The target is a SiaC family regulatory phosphoprotein domain-containing protein from Pseudomonadota.

Target sequence: MTDIYIPATSDTPEINFKFSSNTLSMSGEAYPENGVEFFRPILRQLQSHLTSLNGDAIEFNFQLTYFNSVSTKIFFSMFELLNEYAKAHPNCVLLNWHHDEDDDTILELGQDIQEDFTWIDFNAVVLA

Starting minibinder sequence: HVTEKEADQIVKRLKFLIRMLSEQLRDAAKDPDEPIDPQEHRIFMKRLKRAIPRIEAMIKEADDPEALAAMREMLAHSRAFLAELEAQ

Predicted complex (target, then binder):
């Protein structure tokens, strides 16, 4: 699977999915006007990559500071895919959930994700 | 007692939850092929319902008039929003 790099724009995040090293990141702000069109190809490639793996470890770095509802819907789909992979391959998915020190709202969402996607190893990280 | 930072944080949290729920409803109404995700909706509804008694308790313990005014306004808005959601 070929690595994906999409630079950030004013309303779309940076996507850096290094499938070759199983190190994935999304950073910045995500409120695209047409979020389904932006994210669906990325989600499809993630699904294809996970299907090709056999217990290889994956690190996902979530580094978003602002996002809209359509983006969050896609994030839950991504986490479901990761959780199913982690269920089949225990301890193989690390989610690094980045939040501003002063932003309990983002941290609380991460905690809810941890509670719902129990096979993913969760690590809360304060953004620099 | 409740600090200005704590009051700002609970107000920000309620605004975020209301925004996410409002966007879910708007987006689903605009595109019938993209329905609301039940798991996501449940999470935001759970947090909204938990945040209301939390801000109520904070109002009882706050001294600062500006913090009280902001929290009372947010509580009223949150209660009205939740009531509207639960009615339909």
């Amino acid at each position: 699977m070929t690595d994906i790099y999409i630079p950030a724009t004013s309303d779309t995040p940076e996507i850096n999915f290094k499938f070759s090293s199983n190190t994935l990141s999304m950073s910045g702000e995500a409120y695209p006007e047409n979020g389904v069109e932006f994210f669906r190809p990325i989600l499809r490639q993630l699904q294809s990559h996970l299907t090709s793996l056999n217990g290889d470890a994956i690190e996902f770095n979530f580094q978003l500071t602002y996002f809209n509802s359509v983006s969050t819907k896609i994030f839950f789909s991504m986490f479901e895919l990761l959780n199913e992979y982690a269920k089949a391959h225990p301890n193989c998915v690390l989610l690094n959930w980045h939040h501003d020190e002063d932003d309990d709202t983002i941290l609380e969402l991460g905690q809810d994700i941890q509670e719902d996607f129990t096979w993913i190893d969760f690590n809360a990280v304060v953004l620099a | 007692h409740v600090t200005e930072k704590e009051a700002d944080q609970i107000v920000k949290r309620l605004k975020f939850l209301i925004r996410m729920l409002s966007e879910q409803l708007r987006d689903a109404a605009k595109d019938p092929d993209e329905p609301i995700d039940p798991q996501e909706h449940r999470i935001f509804m759970k947090r909204l319902k938990r945040a209301i008694p939390r801000i109520e308790a904070m109002i009882k313990e706050a001294d600062d008039p500006e913090a009280l005014a902001a929290m009372r306004e947010m509580l009223a808005h949150s209660r009205a929003f939740l009531a509207e959601l639960e009615a339909q």

Every effect described here comes from comparing predicted interfaces, so structures and outcomes alike are computed rather than measured.

The first mutant changes the binder's E to K at position 40 and is predicted to bind worse than the starting design, our baseline. E40, in the second helix, rests against the target's T72 and F76. The mutant has no reliable pose, so its contacts are unknown, but lysine may be repelled by the target's nearby K73.

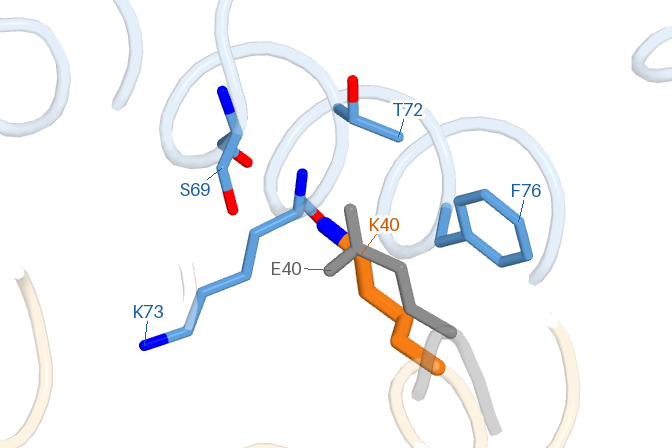
E to K at position 40, laid onto the baseline pose, with the old side chain gray, the new one orange and the target's S69, T72, K73 and F76 blue. Here and below, any dashes link polar atoms that lie close in one sampled model; the description keeps to bonds found in a majority of the models.

Pairing R to H at position 19 with R to L at position 42 is predicted to destabilize the complex. From the first helix, R19 lies against the target's Y66 and hydrogen bonds to it and to the F67 backbone, while R42 forms a salt bridge with the target's D116. Histidine is shorter and leucine uncharged, so either could be responsible.

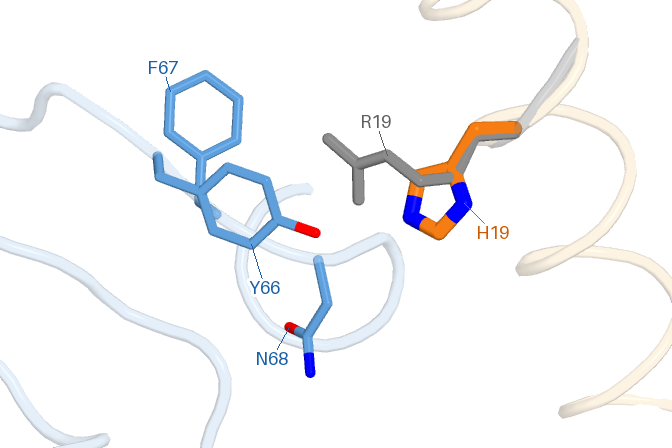
R to H at position 19, laid onto the baseline pose, beside the target's Y66, F67 and N68.

With F to T at position 44, the modelled interface deteriorates. F44, in the second helix, packs against the target's T72 and L109. The mutant cannot be placed with confidence, but small, polar threonine probably leaves this hydrophobic space unfilled.

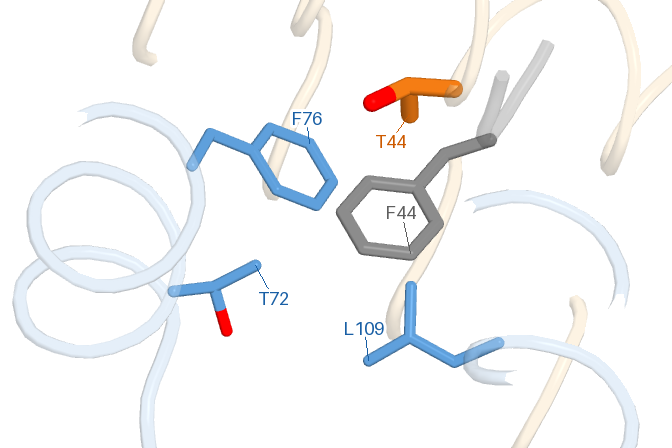
F to T at position 44, with the target's T72, F76 and L109.

The next mutant carries Q to V at position 9 and E to D at position 40, and is predicted to bind more weakly. Valine's side chain cannot make Q9's hydrogen bond to the backbone of the target's D102. Aspartate keeps the charge of E40 but offers less carbon to the target's T72 and F76. Their effects cannot be separated.

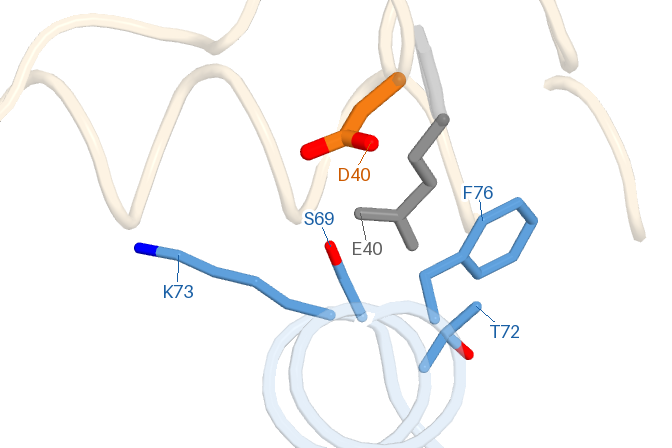
E to D at position 40, laid onto the baseline pose, near the target's T72, K73 and F76.

Combining R to E at position 19 and F to V at position 44 is predicted to give worse binding. Glutamate cannot donate a hydrogen bond to the target's F67 backbone as arginine can. Valine is hydrophobic, but may be too small to span the target's T72 and L109.

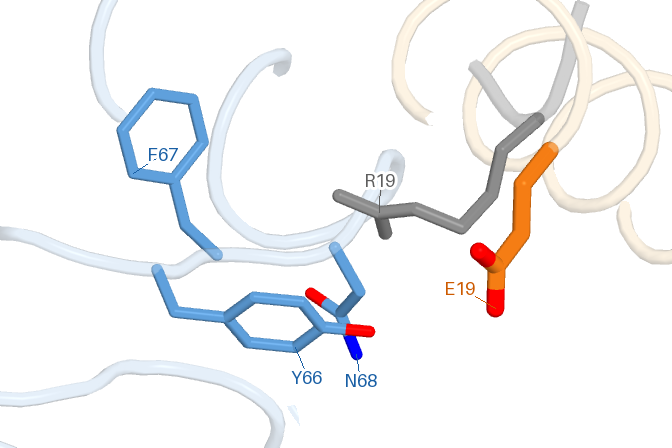
R to E at position 19, laid onto the baseline pose, by the target's Y66, F67 and N68.

F to A at position 44, together with R to Q at position 47, is predicted to destabilize the complex. Alanine removes the ring that meets the target's T72 and L109. One turn along the helix, R47 forms salt bridges with the target's E108 and D112, which neutral glutamine cannot do. How much each edit costs is unclear.

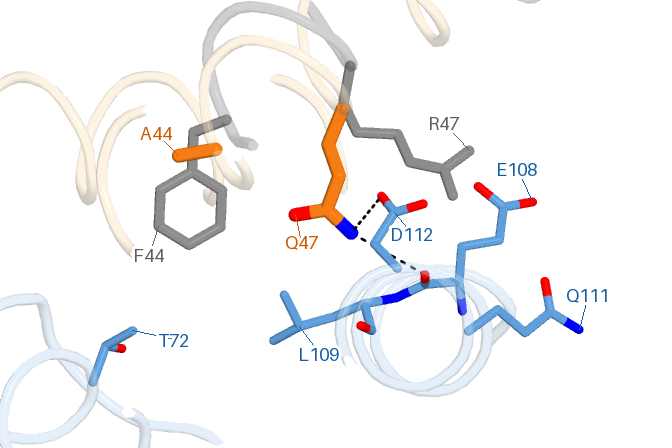
F to A at position 44 and R to Q at position 47, with the target's T72, E108, L109 and D112.

After D to I at position 37, predicted binding is about the same. D37, in the loop between the first two helices, only grazes the target's K73 and F76, whereas isoleucine packs against K73. The binder's E34 and E40 also gain contacts with K73, but E34 loses its salt bridge to the target's R40. These changes may cancel, and the edit is not kept.

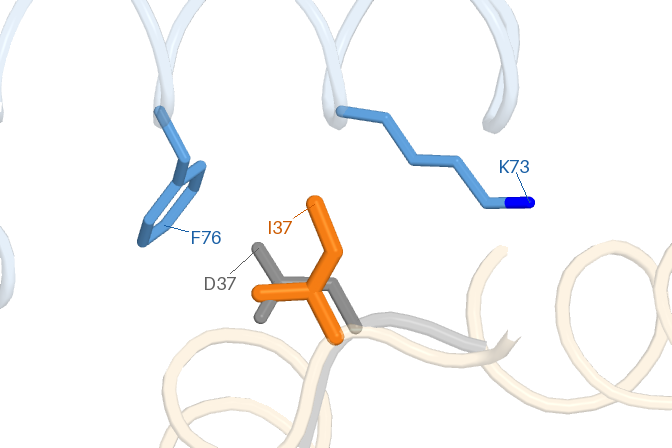
D to I at position 37, next to the target's K73 and F76.

A mutant with E to Q at position 23 and E to W at position 34 is predicted to bind more weakly. E23, in the first helix, hydrogen bonds to the backbone of the target's S69, and the loop residue E34 pairs with the target's R40 and K73. Glutamine may be a poorer acceptor, or tryptophan too bulky, but no dependable pose emerges to tell us.

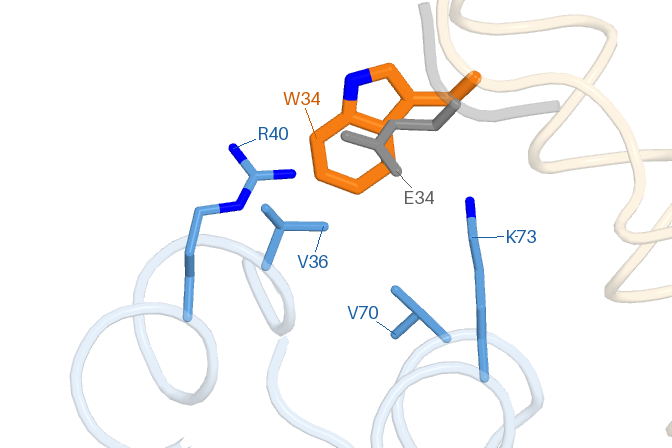
E to W at position 34, laid onto the baseline pose, among the target's V36, R40, V70 and K73.

On its own, R to A at position 19 makes the modelled interface deteriorate. Alanine can neither cover the target's Y66 nor reach the F67 backbone. Since this edit stands alone, it is direct evidence that the arginine contributes.

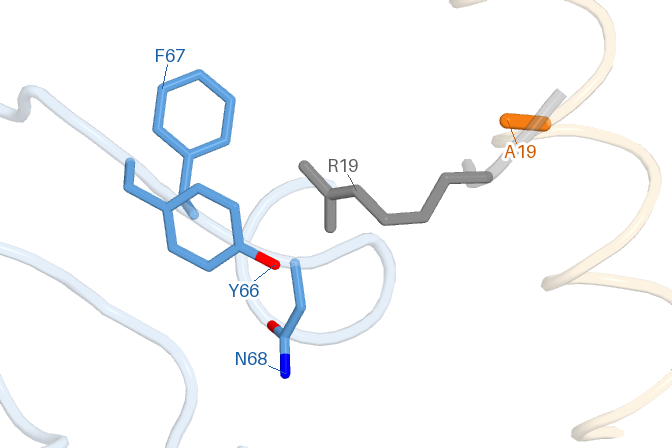
R to A at position 19, with the target's Y66, F67 and N68.

Q to E at position 39 plus I to V at position 43 is predicted to bind worse. Both original residues sit in the second helix against the target's F76, and Q39 hydrogen bonds to the target's D116. Glutamate would put like charges together, while valine would trim the packing, so both are plausible causes.

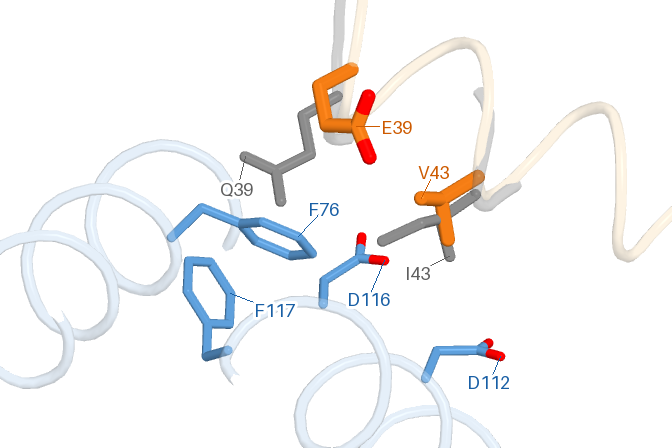
Q to E at position 39 and I to V at position 43, laid onto the baseline pose, facing the target's F76, D112, D116 and F117.

When E to D at position 34 accompanies F to A at position 44, the complex is predicted to be less stable. Aspartate has a shorter reach toward the target's R40 and K73, though losing the F44 ring could be explanation enough.

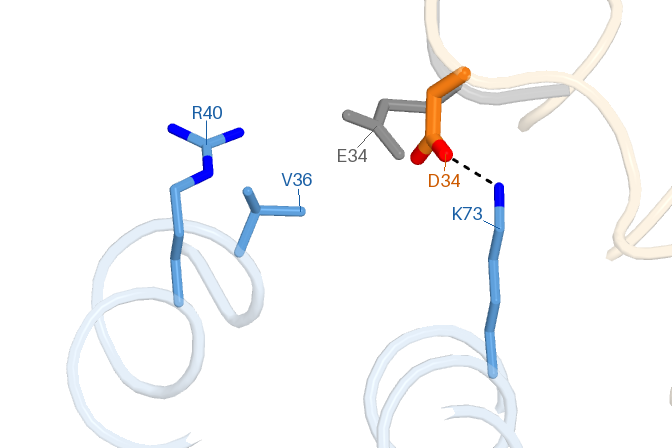
E to D at position 34, near the target's V36, R40 and K73.

R to F at position 47 is predicted to weaken binding. A flexible, charged chain that lies along the target's E108 and D112 gives way to a rigid ring. The pose is uncertain, but that ring may fit poorly between the two carboxylates.

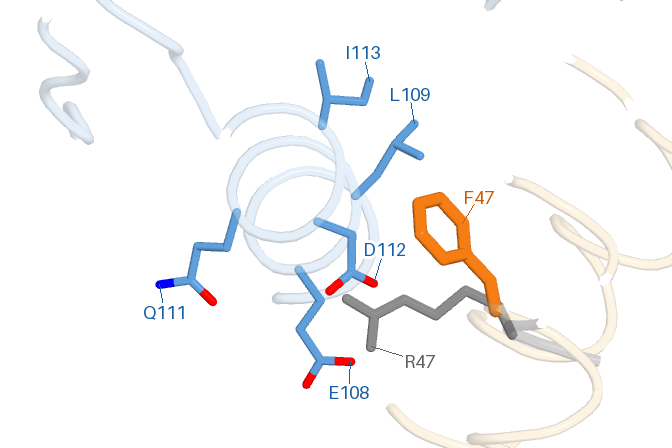
R to F at position 47, with the target's E108, L109 and D112.

With F to H at position 16, the binder is predicted to bind worse. F16, in the first helix, nestles against the target's F67 and T105. Histidine is also aromatic, but is smaller and more polar, which probably suits this patch less well.

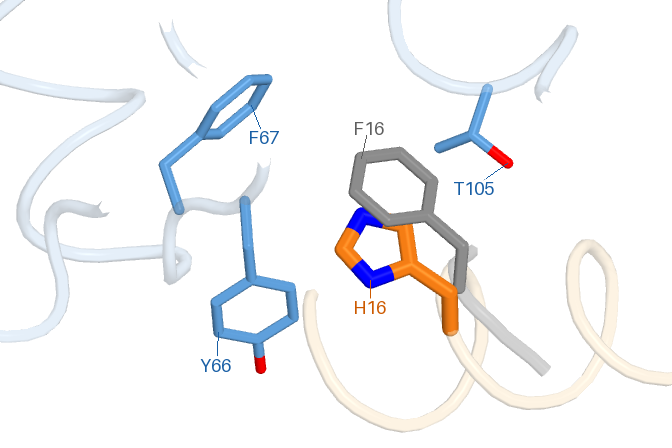
F to H at position 16, beside the target's Y66, F67 and T105.

Changing R to T at position 13 is predicted to stabilize the complex greatly. R13, in the first helix, forms salt bridges with the target's D104 and E108. Threonine gives these up and hydrogen bonds to the target's T105, while the binder's Q9 loses its bond to the D102 backbone. The contacts alone do not explain so large a gain; perhaps a short side chain lets the helix settle more comfortably. This mutant becomes the baseline.

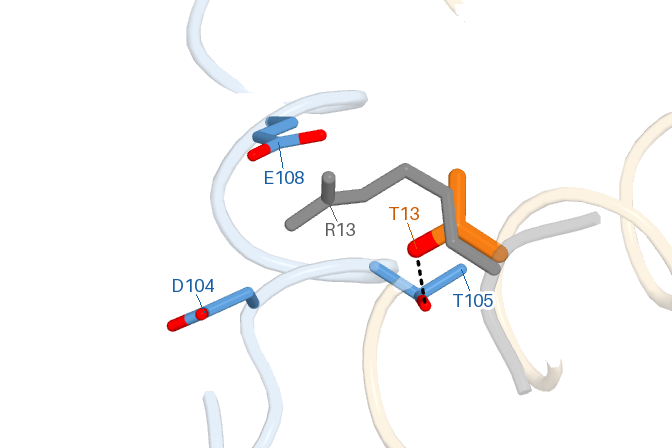
R to T at position 13, with the target's D104, T105 and E108.

On this background, E to L at position 34 with E to V at position 40 is predicted to bind more tightly. Leucine trades E34's contacts with the target's V36, R40 and K73 for packing on V70. Valine keeps contact with the target's K73 and F76 but loses T72, and the binder's Q24 and D37 now also touch K73. Nonpolar side chains may suit this surface better than partly buried charges, though neither edit can be credited alone. Both are carried forward.

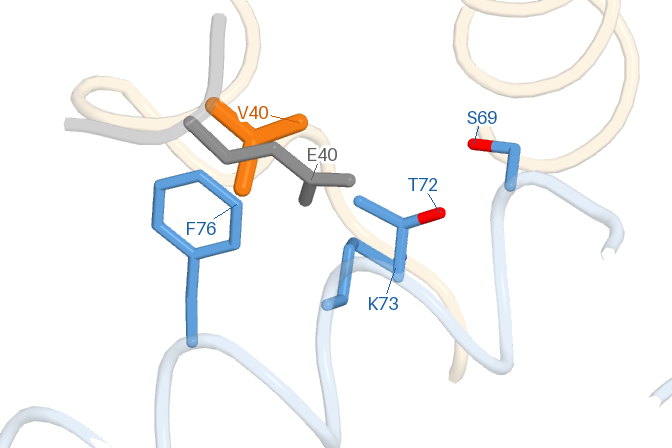
E to V at position 40, near the target's T72, K73 and F76.

R to H at position 19, now with E to N at position 23, is predicted to bind far worse than the new baseline, and no trustworthy pose is found. R19 and E23 hydrogen bond to the target's backbone at F67 and S69, respectively. Both replacements are shorter and may fall out of reach of this loop and helix tip.

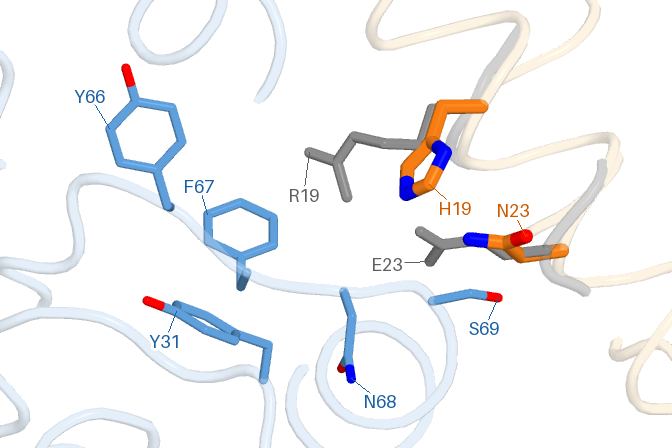
R to H at position 19 and E to N at position 23, along the target's Y66, F67, N68 and S69.

With K to R at position 5 and M to I at position 20, the modelled interface improves. These first-helix positions keep their partners on the target, D102 for position 5 and N68 and S69 for position 20. Elsewhere, the binder's F16 reaches the target's L109, V40 reaches T72, and Q24 gains a backbone hydrogen bond with S69, while the E23–S69 and Q24–K73 packing contacts disappear. A subtle reseating may explain the gain, and both edits join the baseline.

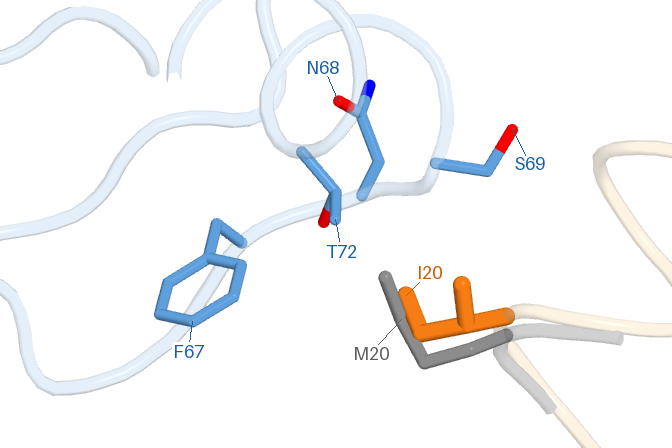
M to I at position 20, with the target's F67, N68, S69 and T72.

K to G at position 46 and R to M at position 47 together leave predicted binding essentially unchanged. Glycine loses K46's salt bridge with the target's E115. Methionine packs against the target's T105, E108 and L109, and the binder's R50 takes over the salt bridges to E108 and D112, probably compensating for R47. Neither edit is kept.

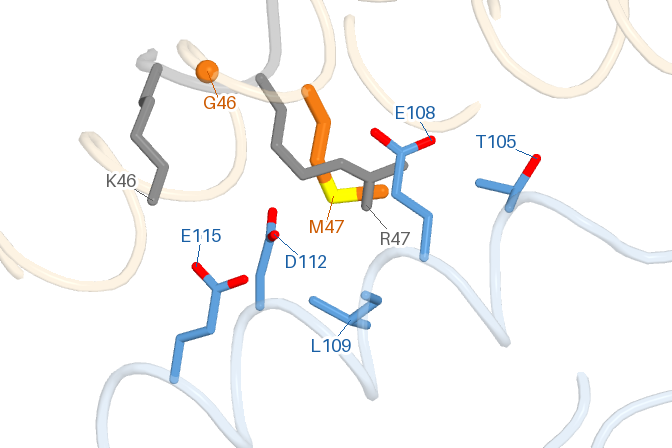
K to G at position 46 and R to M at position 47, facing the target's T105, E108, L109, D112 and E115.

R to M at position 47 alone also makes no appreciable difference to the modelled interface, and the baseline stands. Methionine lies against the target's E108 and L109, and the binder's R50 again supplies the salt bridges. Comparing these two mutants suggests that K46 adds little. Flexible methionine may fit where phenylalanine does not, although the two are tested on different baselines.

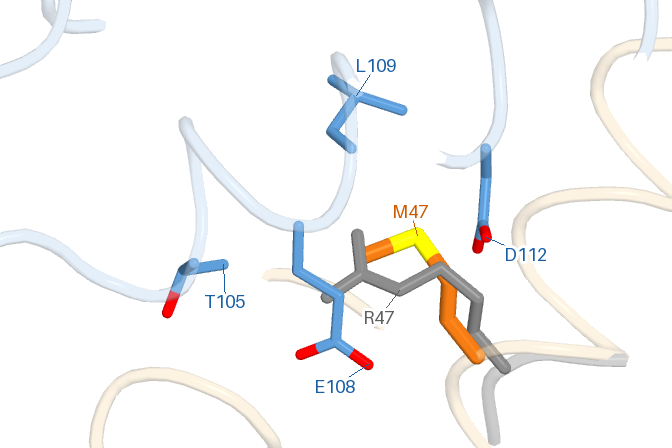
R to M at position 47, with the target's T105, E108, L109 and D112.

The best design therefore carries R5, T13, I20, L34 and V40, and is predicted to bind far more tightly than the starting design.

Final sequence: HVTEREADQIVKTLKFLIRILSEQLRDAAKDPDLPIDPQVHRIFMKRLKRAIPRIEAMIKEADDPEALAAMREMLAHSRAFLAELEAQ

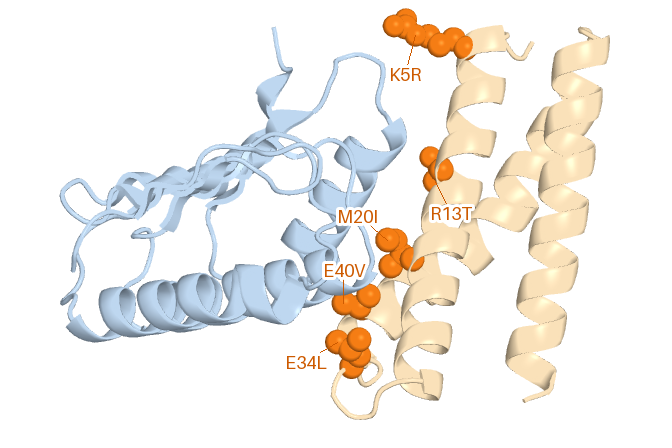
The final complex, with the target pale blue, the binder pale orange and the side chains that differ from the start as orange spheres.

For this target, the predictions favor large hydrophobic rings at binder positions 16 and 44, covering the target's F67, T72, T105 and L109. They favor arginine at position 19 against the target's Y66 and F67, and threonine over arginine at position 13, beside T105. On the evidence of paired edits, they also favor aliphatic residues at positions 20, 34 and 40, and retaining E23, Q39 and I43. The target's E108 and D112 appear to want a positive partner, supplied from position 47 or 50, while positions 37 and 46 seem tolerant.

The predictions argue against shrinking F44 or R19, making position 16 polar, and placing lysine at position 40 or phenylalanine at position 47. Salt bridges are not automatically worth keeping, since the largest predicted gain comes from an edit that gives them up.